The target is a bacterial GIY-YIG domain-containing protein.

Target sequence: MAAWVYIVANRKFGAIYVGSTSNLVRRVWQHKNEFVPSFTQEHHCHLLVHFEEHQDIYRAMQRERNVKHWIRDWKDALIEKDNPEWDDLYHLITR

Starting antibody Fv, with VH and VL each numbered sequentially: VH: EVQLEQSGAELMKPGASVKISCKATGYSLTEHAMEWIKQRPGHSLEWIGEIDPKQRLTYYNEKVKGKVTFTADASSNTAYMQLSSLTSEDSAVYYCARRDDVLPYWGQGTTLTVSS VL: DIELTQSPATLSVTPGDSVSLSCRASQSALFALHWYQQKSHESPRLLIKYASQRESGIPSRFSGSGSGTDFTLSINSVETEDFGVYFCQQTQDLPPTFGGGTKLDIK

Here is the predicted structure of the unmutated complex.
């Protein structure tokens, strides 16, 4: 069953949060409505700025742990590889 | 204080099955994944797999698929690894380890000897 | 699988010496490379996570460096308690794998 690693942000170059989920659309919707407590709610991280699919939730969680330990420049580069302006990508996953 | 206490050494005959226990104290087993690691003399450490009681998921190294089964019992706070159809290649020390980001907490190891 | 090659296989030193242990990956592990120490008849002990992050309680004489395919564990002024085997582990790709170890012996 597919799973995802994603990054949400409050603005370009702003606060970011790295997460993983088995249901990307629902999880991002929860962030946008601030039903996910802690850091993202406090910083209003509503923009889906990066997502990537993985074969299963185990691989996604391993990737998430690894990315969380990256220096910020690497996280920014991951976002900017395919999304240089940090546009909200939510419209791509709700099509 | 987090501690993982494994069951004692086992001497087994080929073809048998064995179940190794790993009792957690200082935290709830359901809050962290548990990995199992094999160490044979003269060989590298080998990742066997992981049980994640929170996600209710198990993952096995492809090399041990069909030989190993992980279970966990929340009421006794104990994880288990069962090895079946034992051969001399299964003689090793087996560790349980709690996975946070990596493996900061390890059990003391359980020595399994399979001999005819 | 990502194969990890540790060198040297054995390193003989006198307490007080400074040493470097090498771990090379067959393909990039980025920063997902970790170091463990195993003393005789003991379980492994986590020293360094994510190439360079010292685990809580680990003496400052231990440090890690590197990224991608080349990683180093450094021990500044080896103490008698440091003798044992050192393993690297990668968690970049499935399955997680370990190196063959470097034995740190007294000269």

Every structure and outcome here comes from computational prediction, and none is measured.

## Trial 1: VH 99

What happens when VH arginine 99 changes to tyrosine?

Result: The variant is a better predicted binder and becomes the working design. Arg99, in CDR-H3, packs against target Arg65, putting two positive charges together. Tyrosine keeps the packing and probably relieves the repulsion. The pose shifts: VH Glu50 trades target Tyr58 for a salt bridge with Arg65, VH Leu57 and Thr58 gain contacts, and VL Leu30 slips off target Trp70 and Trp74.

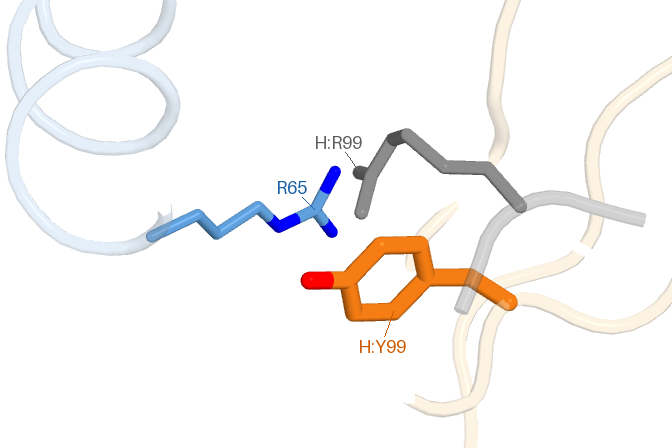
VH arginine 99 to tyrosine beside target Arg65, with the old side chain gray, the new one orange and the target blue. In every panel, a dashed line is a polar contact in that particular model; the discussion ignores those that don't recur across predictions.

## Trial 2: VH 59 and VL 91

What about VH tyrosine 59 to phenylalanine, with VL threonine 91 to valine?

Result: This is a poorer predicted binder. Both edits remove a hydroxyl. Phe59, in CDR-H2, packs on target Ile57 and Tyr58 but loses the hydrogen bond to Arg59. Val91, in CDR-L3, keeps its backbone bonds, while VH Thr58 loses its own to target Tyr58. Neither edit can be singled out.

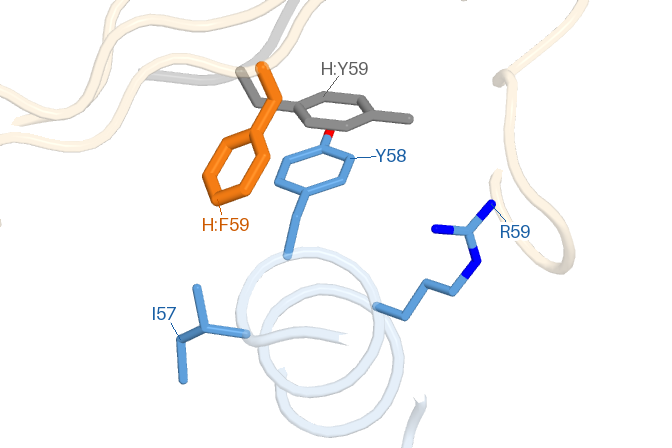
VH tyrosine 59 to phenylalanine near target Ile57, Tyr58 and Arg59.

## Trial 3: VH 58 and 99, VL 31

What follows from VH threonine 58 to tyrosine, VH tyrosine 99 to glycine and VL phenylalanine 31 to tryptophan?

Result: They give a much poorer predicted binder. The original residues touch target Tyr58, Arg65 and Trp74, respectively. Two side chains grow and one disappears, but the variant cannot be placed reliably, so the cause stays open.

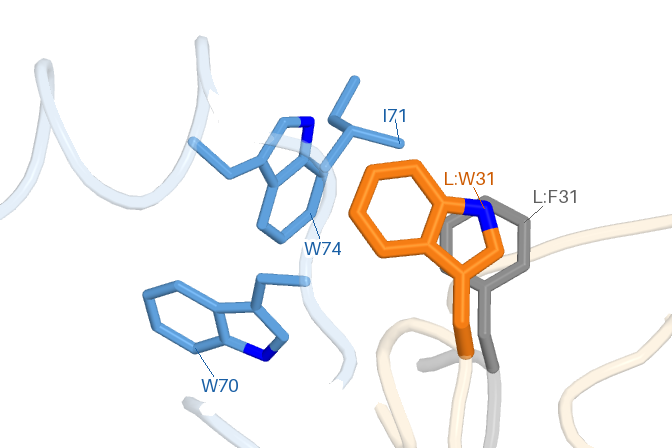
VL phenylalanine 31 to tryptophan near target Trp70, Ile71 and Trp74.

## Trial 4: VH 57

How does VH leucine 57 to tyrosine fare?

Result: The edit makes a poorer predicted binder. Leucine, in CDR-H2, lies against target Ile57 and Tyr58, whereas tyrosine keeps only Ile57. A compact, branched side chain seems to fit this hydrophobic patch better than a long, flat ring.

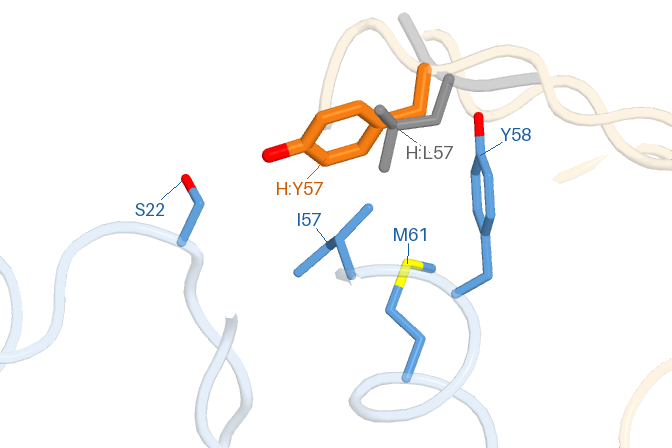
VH leucine 57 to tyrosine near target Ile57, Tyr58 and Met61.

## Trial 5: VH 59 and 101

What if VH tyrosine 59 becomes histidine and VH aspartate 101 becomes arginine?

Result: The outcome is a far poorer predicted binder, with no dependable pose. In the working design, Tyr59 engages target Tyr58 and Arg59, and Asp101, in CDR-H3, hydrogen-bonds to target His69. Adding positive charge near this arginine-rich helix may be costly, although the edit at 59 could also be responsible.

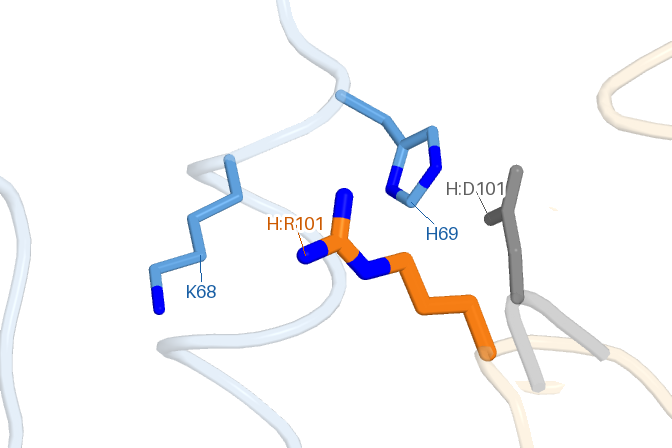
VH aspartate 101 to arginine near target Lys68 and His69, with the variant laid onto the earlier pose.

## Trial 6: VL 30

What does VL leucine 30 to glutamine do?

Result: It yields a better predicted binder, and the edit is carried forward. Both side chains, in CDR-L1, only graze target Trp70, so the contacts do not explain the gain.

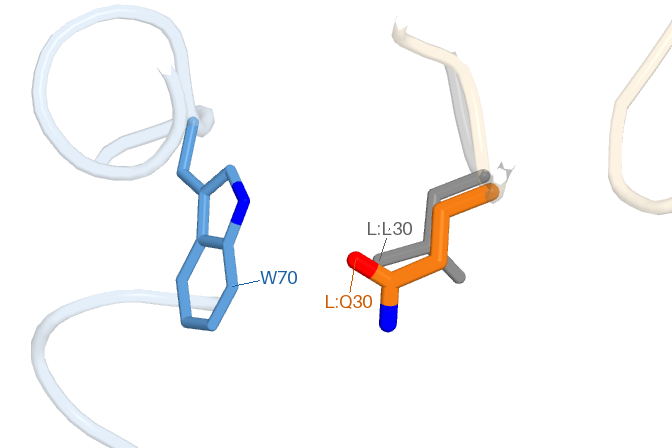
VL leucine 30 to glutamine beside target Trp70.

## Trial 7: VH 50 and 52, VL 50

How do VH glutamate 50 to glutamine, VH aspartate 52 to tryptophan and VL tyrosine 50 to glutamine combine?

Result: Together they make a poorer predicted binder. Trp52 spreads over target Tyr58, Met61 and Arg65, and VL Gln50 keeps tyrosine's contacts with target Asn66 and His69. However, neutral VH Gln50 cannot form the salt bridge to Arg65, and CDR-L3 loses contacts with target Gln62. Removing two acids beside an arginine may outweigh the added packing.

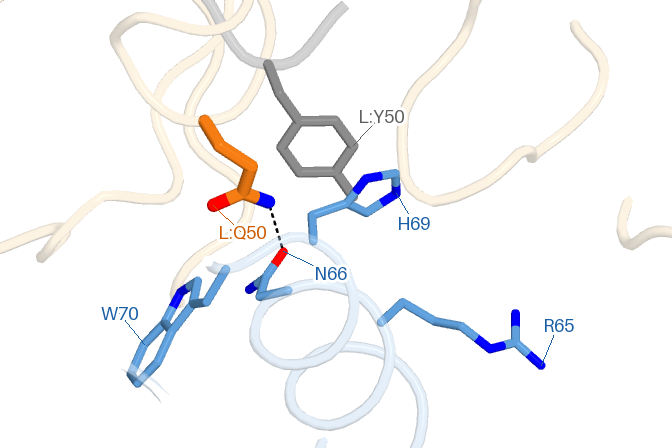
VL tyrosine 50 to glutamine near target Arg65, Asn66, His69 and Trp70.

## Trial 8: VH 52

What comes of VH aspartate 52 to glutamate?

Result: The variant is a much poorer predicted binder. Aspartate, in CDR-H2, only brushes target Met61, while glutamate packs against it and forms a salt bridge with Arg65. Yet VH Leu57 comes off target Tyr58. The longer side chain may disturb its loop, though the contacts hardly account for so large a drop.

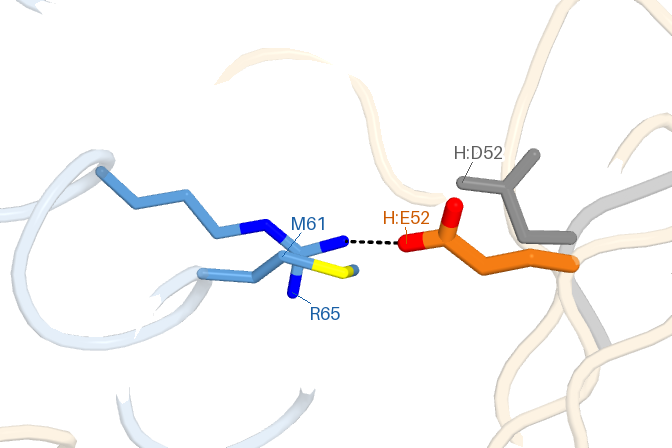
VH aspartate 52 to glutamate near target Met61 and Arg65.

## Trial 9: VH 99 and VL 92

What about VH tyrosine 99 to methionine, with VL glutamine 92 to glutamate?

Result: A poorer predicted binder emerges. Met99 still lies against target Arg65, and Glu92, in CDR-L3, stays marginal, skimming target Asn66 but no longer Gln62. VH Leu57 leaves target Ile57 and VL Leu94 leaves Gln62, suggesting a looser fit from either edit.

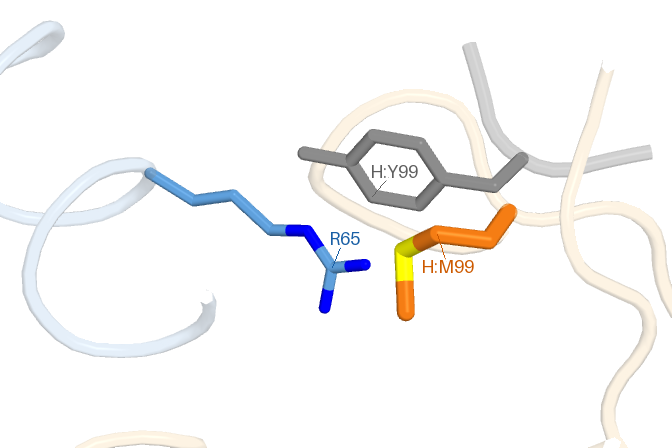
VH tyrosine 99 to methionine beside target Arg65.

## Trial 10: VH 99 and 101

And VH tyrosine 99 to methionine, with VH aspartate 101 to glutamate?

Result: This pair is a far poorer predicted binder. Both positions keep their contacts with target Arg65 and His69. The losses lie elsewhere: VH Leu57 and Thr58 release target Tyr58, and VL Thr91 loses its backbone bond to target Gln62. Changing CDR-H3 may alter how the other loops sit.

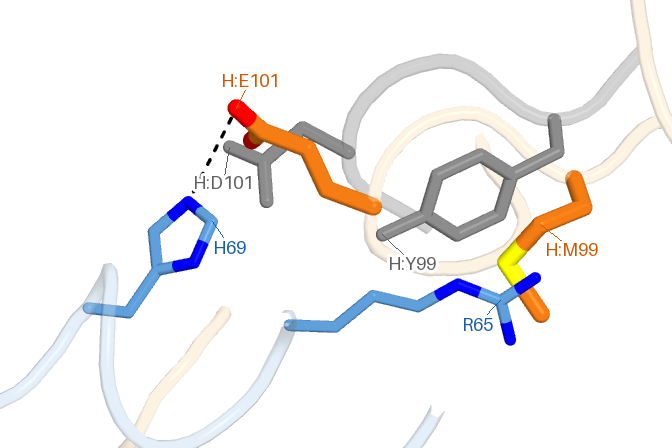
VH aspartate 101 to glutamate and tyrosine 99 to methionine near target Arg65 and His69.

## Trial 11: VH 101, VL 31 and 32

What happens with VH aspartate 101 to glutamate, VL phenylalanine 31 to histidine and VL alanine 32 to aspartate?

Result: The variant is a better predicted binder, and all three edits join the working design. Glu101 packs on target His69 without aspartate's hydrogen bond. His31 touches target Trp70 as well as Trp74. Where alanine scarcely reaches target Asn66, Asp32 hydrogen-bonds to Asn66 and Trp70, both of which have NH groups suited to a carboxylate.

VL Gln30 now bonds to target Arg63 and packs on Trp70, and VH Asp52 gains a salt bridge with target Arg65. A better-anchored CDR-L1 is a plausible explanation, but the edits share the credit.

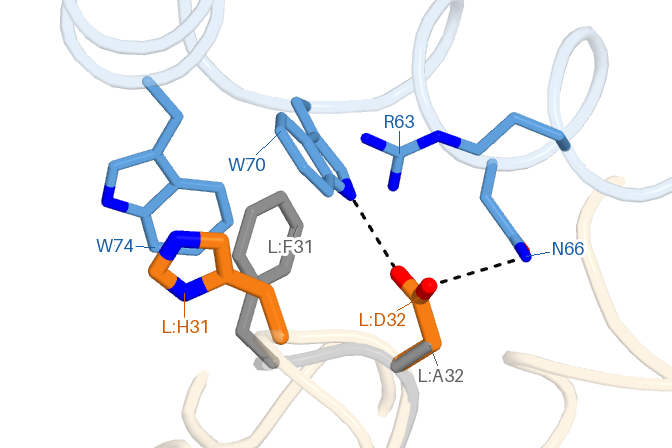
VL phenylalanine 31 to histidine and alanine 32 to aspartate near target Arg63, Asn66, Trp70 and Trp74, with the old binder laid onto the new pose.

## Trial 12: VH 52

How does VH aspartate 52 to glutamate behave in this new setting?

Result: Again it is a poorer predicted binder. Both acids form a salt bridge with target Arg65, but with glutamate, VH Gln55 loses target Met61. As in trial 8, the extra length appears to cost a neighbour its packing.

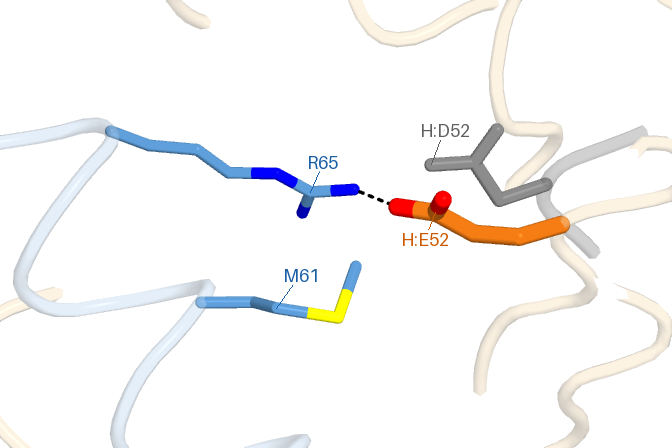
VH aspartate 52 to glutamate beside target Met61 and Arg65.

## Trial 13: VH 99

What does VH tyrosine 99 to valine do?

Result: It is about as good a predicted binder, and tyrosine stays. Valine still packs on target Arg65, whose salt bridge with VH Asp52 gives way to one with VH Glu35, while two VL contacts lapse. The ring seems dispensable here, which supports charge relief as the explanation for trial 1.

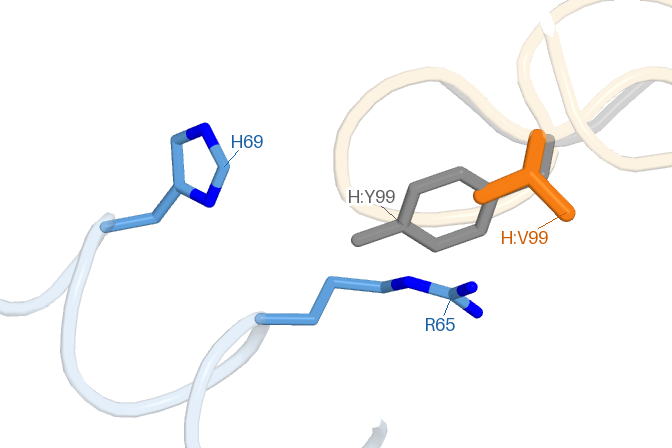
VH tyrosine 99 to valine near target Arg65 and His69.

## Trial 14: VH 59

And VH tyrosine 59 to valine?

Result: Predicted binding is essentially unchanged, and the edit is not kept. Valine packs on target Tyr58 without hydrogen-bonding to Arg59. That bond therefore seems optional, and its loss is unlikely to explain trial 2 alone.

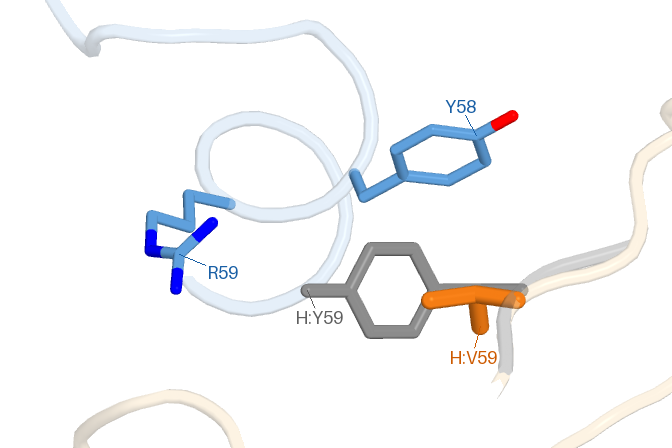
VH tyrosine 59 to valine near target Tyr58 and Arg59.

## Trial 15: VH 99 and VL 30

What if VH tyrosine 99 becomes methionine and VL glutamine 30 becomes phenylalanine?

Result: The combination is a poorer predicted binder. Phe30 cannot make glutamine's hydrogen bond to target Arg63 and only skims Trp70. Met99 stays on target Arg65, but VH Asp52 loses its salt bridge. Methionine here has accompanied three setbacks, though never as the sole edit.

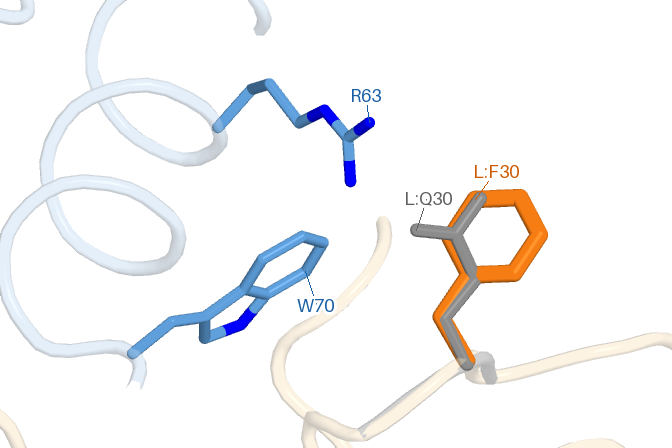
VL glutamine 30 to phenylalanine near target Arg63 and Trp70.

## Trial 16: VL 52 and 96

How do VL serine 52 to isoleucine and VL proline 96 to leucine fare?

Result: They produce a better predicted binder, and both are kept. Neither original residue touches the target consistently. Now Ile52, in CDR-L2, rests against target Trp74, and Leu96, in CDR-L3, against target Gln62. VH Tyr99 gains a hydrogen bond to Gln62 and VL Gln53 one to the backbone of target His69, while VL Tyr50 loses its bond to target Asn66. The larger hydrophobic side chains probably fill unused space, though their contributions cannot be separated.

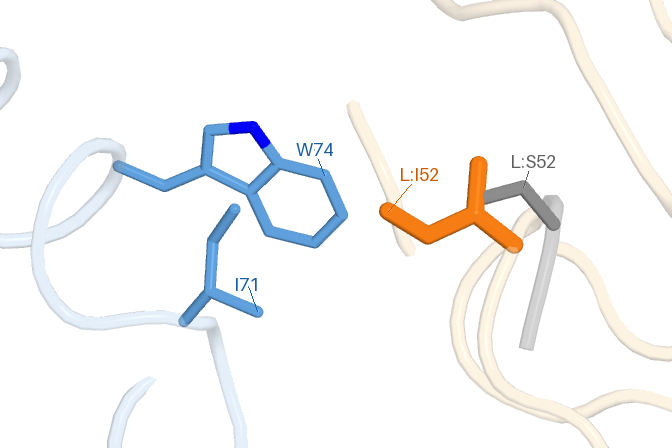
VL serine 52 to isoleucine near target Ile71 and Trp74.

## Trial 17: VH 99, VL 91 and 94

What follows from VH tyrosine 99 to isoleucine, VL threonine 91 to aspartate and VL leucine 94 to isoleucine?

Result: This variant is a poorer predicted binder. Asp91 adds a hydrogen bond to target Gln62, but Ile99 loses one, and Ile94 and VL Leu96 both stop packing there. Ile94 also lacks leucine's backbone bond to target Arg59. One new polar contact apparently cannot replace the close fit around Gln62.

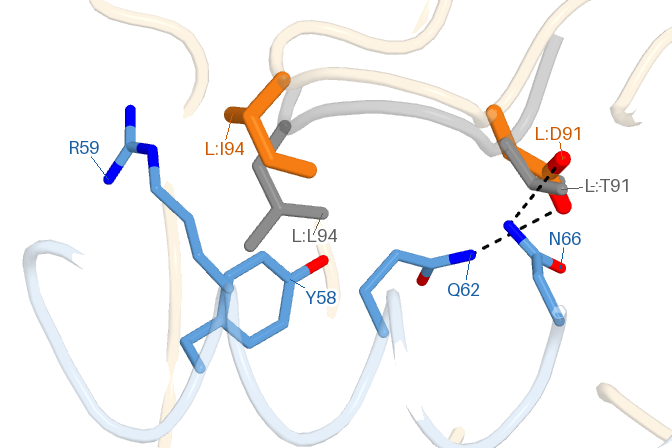
VL leucine 94 to isoleucine and threonine 91 to aspartate near target Tyr58, Arg59, Gln62 and Asn66.

## Trial 18: VH 59, VL 32 and 96

What about VH tyrosine 59 to leucine, VL aspartate 32 to glycine and VL leucine 96 to phenylalanine?

Result: The three give a much poorer predicted binder. Leu59 keeps target Tyr58 but loses the bond to Arg59, and Phe96 still meets target Gln62. Gly32 gives up the bonds to target Asn66 and Trp70, and the salt bridge from VL Asp93 to target Arg59 also goes. Since valine is tolerated at VH 59, losing Asp32 is a likelier cause, though unproven.

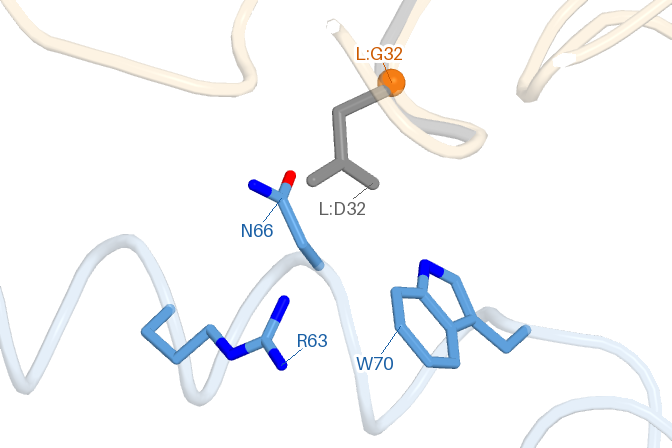
VL aspartate 32 to glycine near target Arg63, Asn66 and Trp70.

## What the target wants

The best design comes from trial 16 and is a far better predicted binder than the start, with a confidently modelled interface. It carries VH Tyr99 and Glu101, and VL Gln30, His31, Asp32, Ile52 and Leu96.

Final design: VH: EVQLEQSGAELMKPGASVKISCKATGYSLTEHAMEWIKQRPGHSLEWIGEIDPKQRLTYYNEKVKGKVTFTADASSNTAYMQLSSLTSEDSAVYYCARYDEVLPYWGQGTTLTVSS VL: DIELTQSPATLSVTPGDSVSLSCRASQSAQHDLHWYQQKSHESPRLLIKYAIQRESGIPSRFSGSGSGTDFTLSINSVETEDFGVYFCQQTQDLPLTFGGGTKLDIK

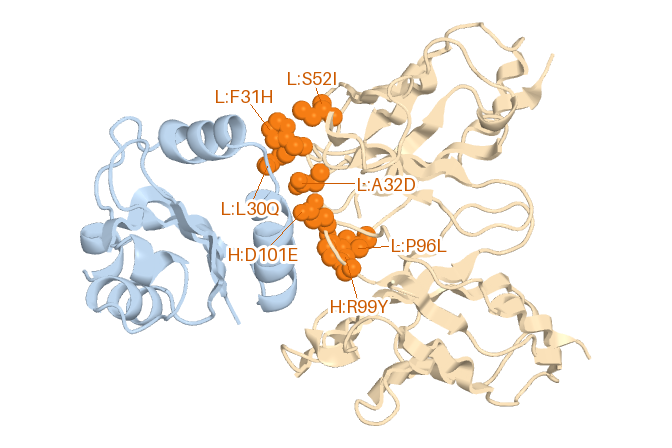
The final complex, with the target pale blue, the binder pale orange and side chains that differ from the start as orange spheres.

Along the target's helix, the predictions favor meeting Arg65 with an uncharged side chain at VH 99, tyrosine or valine, and with acids nearby: VH Glu50 and the short Asp52. Target Tyr58 and Met61 suit leucine at VH 57, supported by tyrosine or valine at VH 59. Target Gln62 is enclosed by VL Thr91, Leu94 and Leu96 and VH Tyr99, while VL Asp93 pairs with target Arg59.

Farther along, the predictions favor polar CDR-L1 residues, with Gln30 and Asp32 bonding to target Arg63, Asn66 and Trp70. VL His31 and Ile52 cover target Trp74, and VL Tyr50 and VH Glu101 pack on target His69. Several of these choices are tested only in combination.

The predictions argue against positive charge facing Arg65, glutamate at VH 52 and tyrosine at VH 57, and less certainly against methionine at VH 99 or glycine at VL 32. A new contact seems worth little when it displaces the packing around it.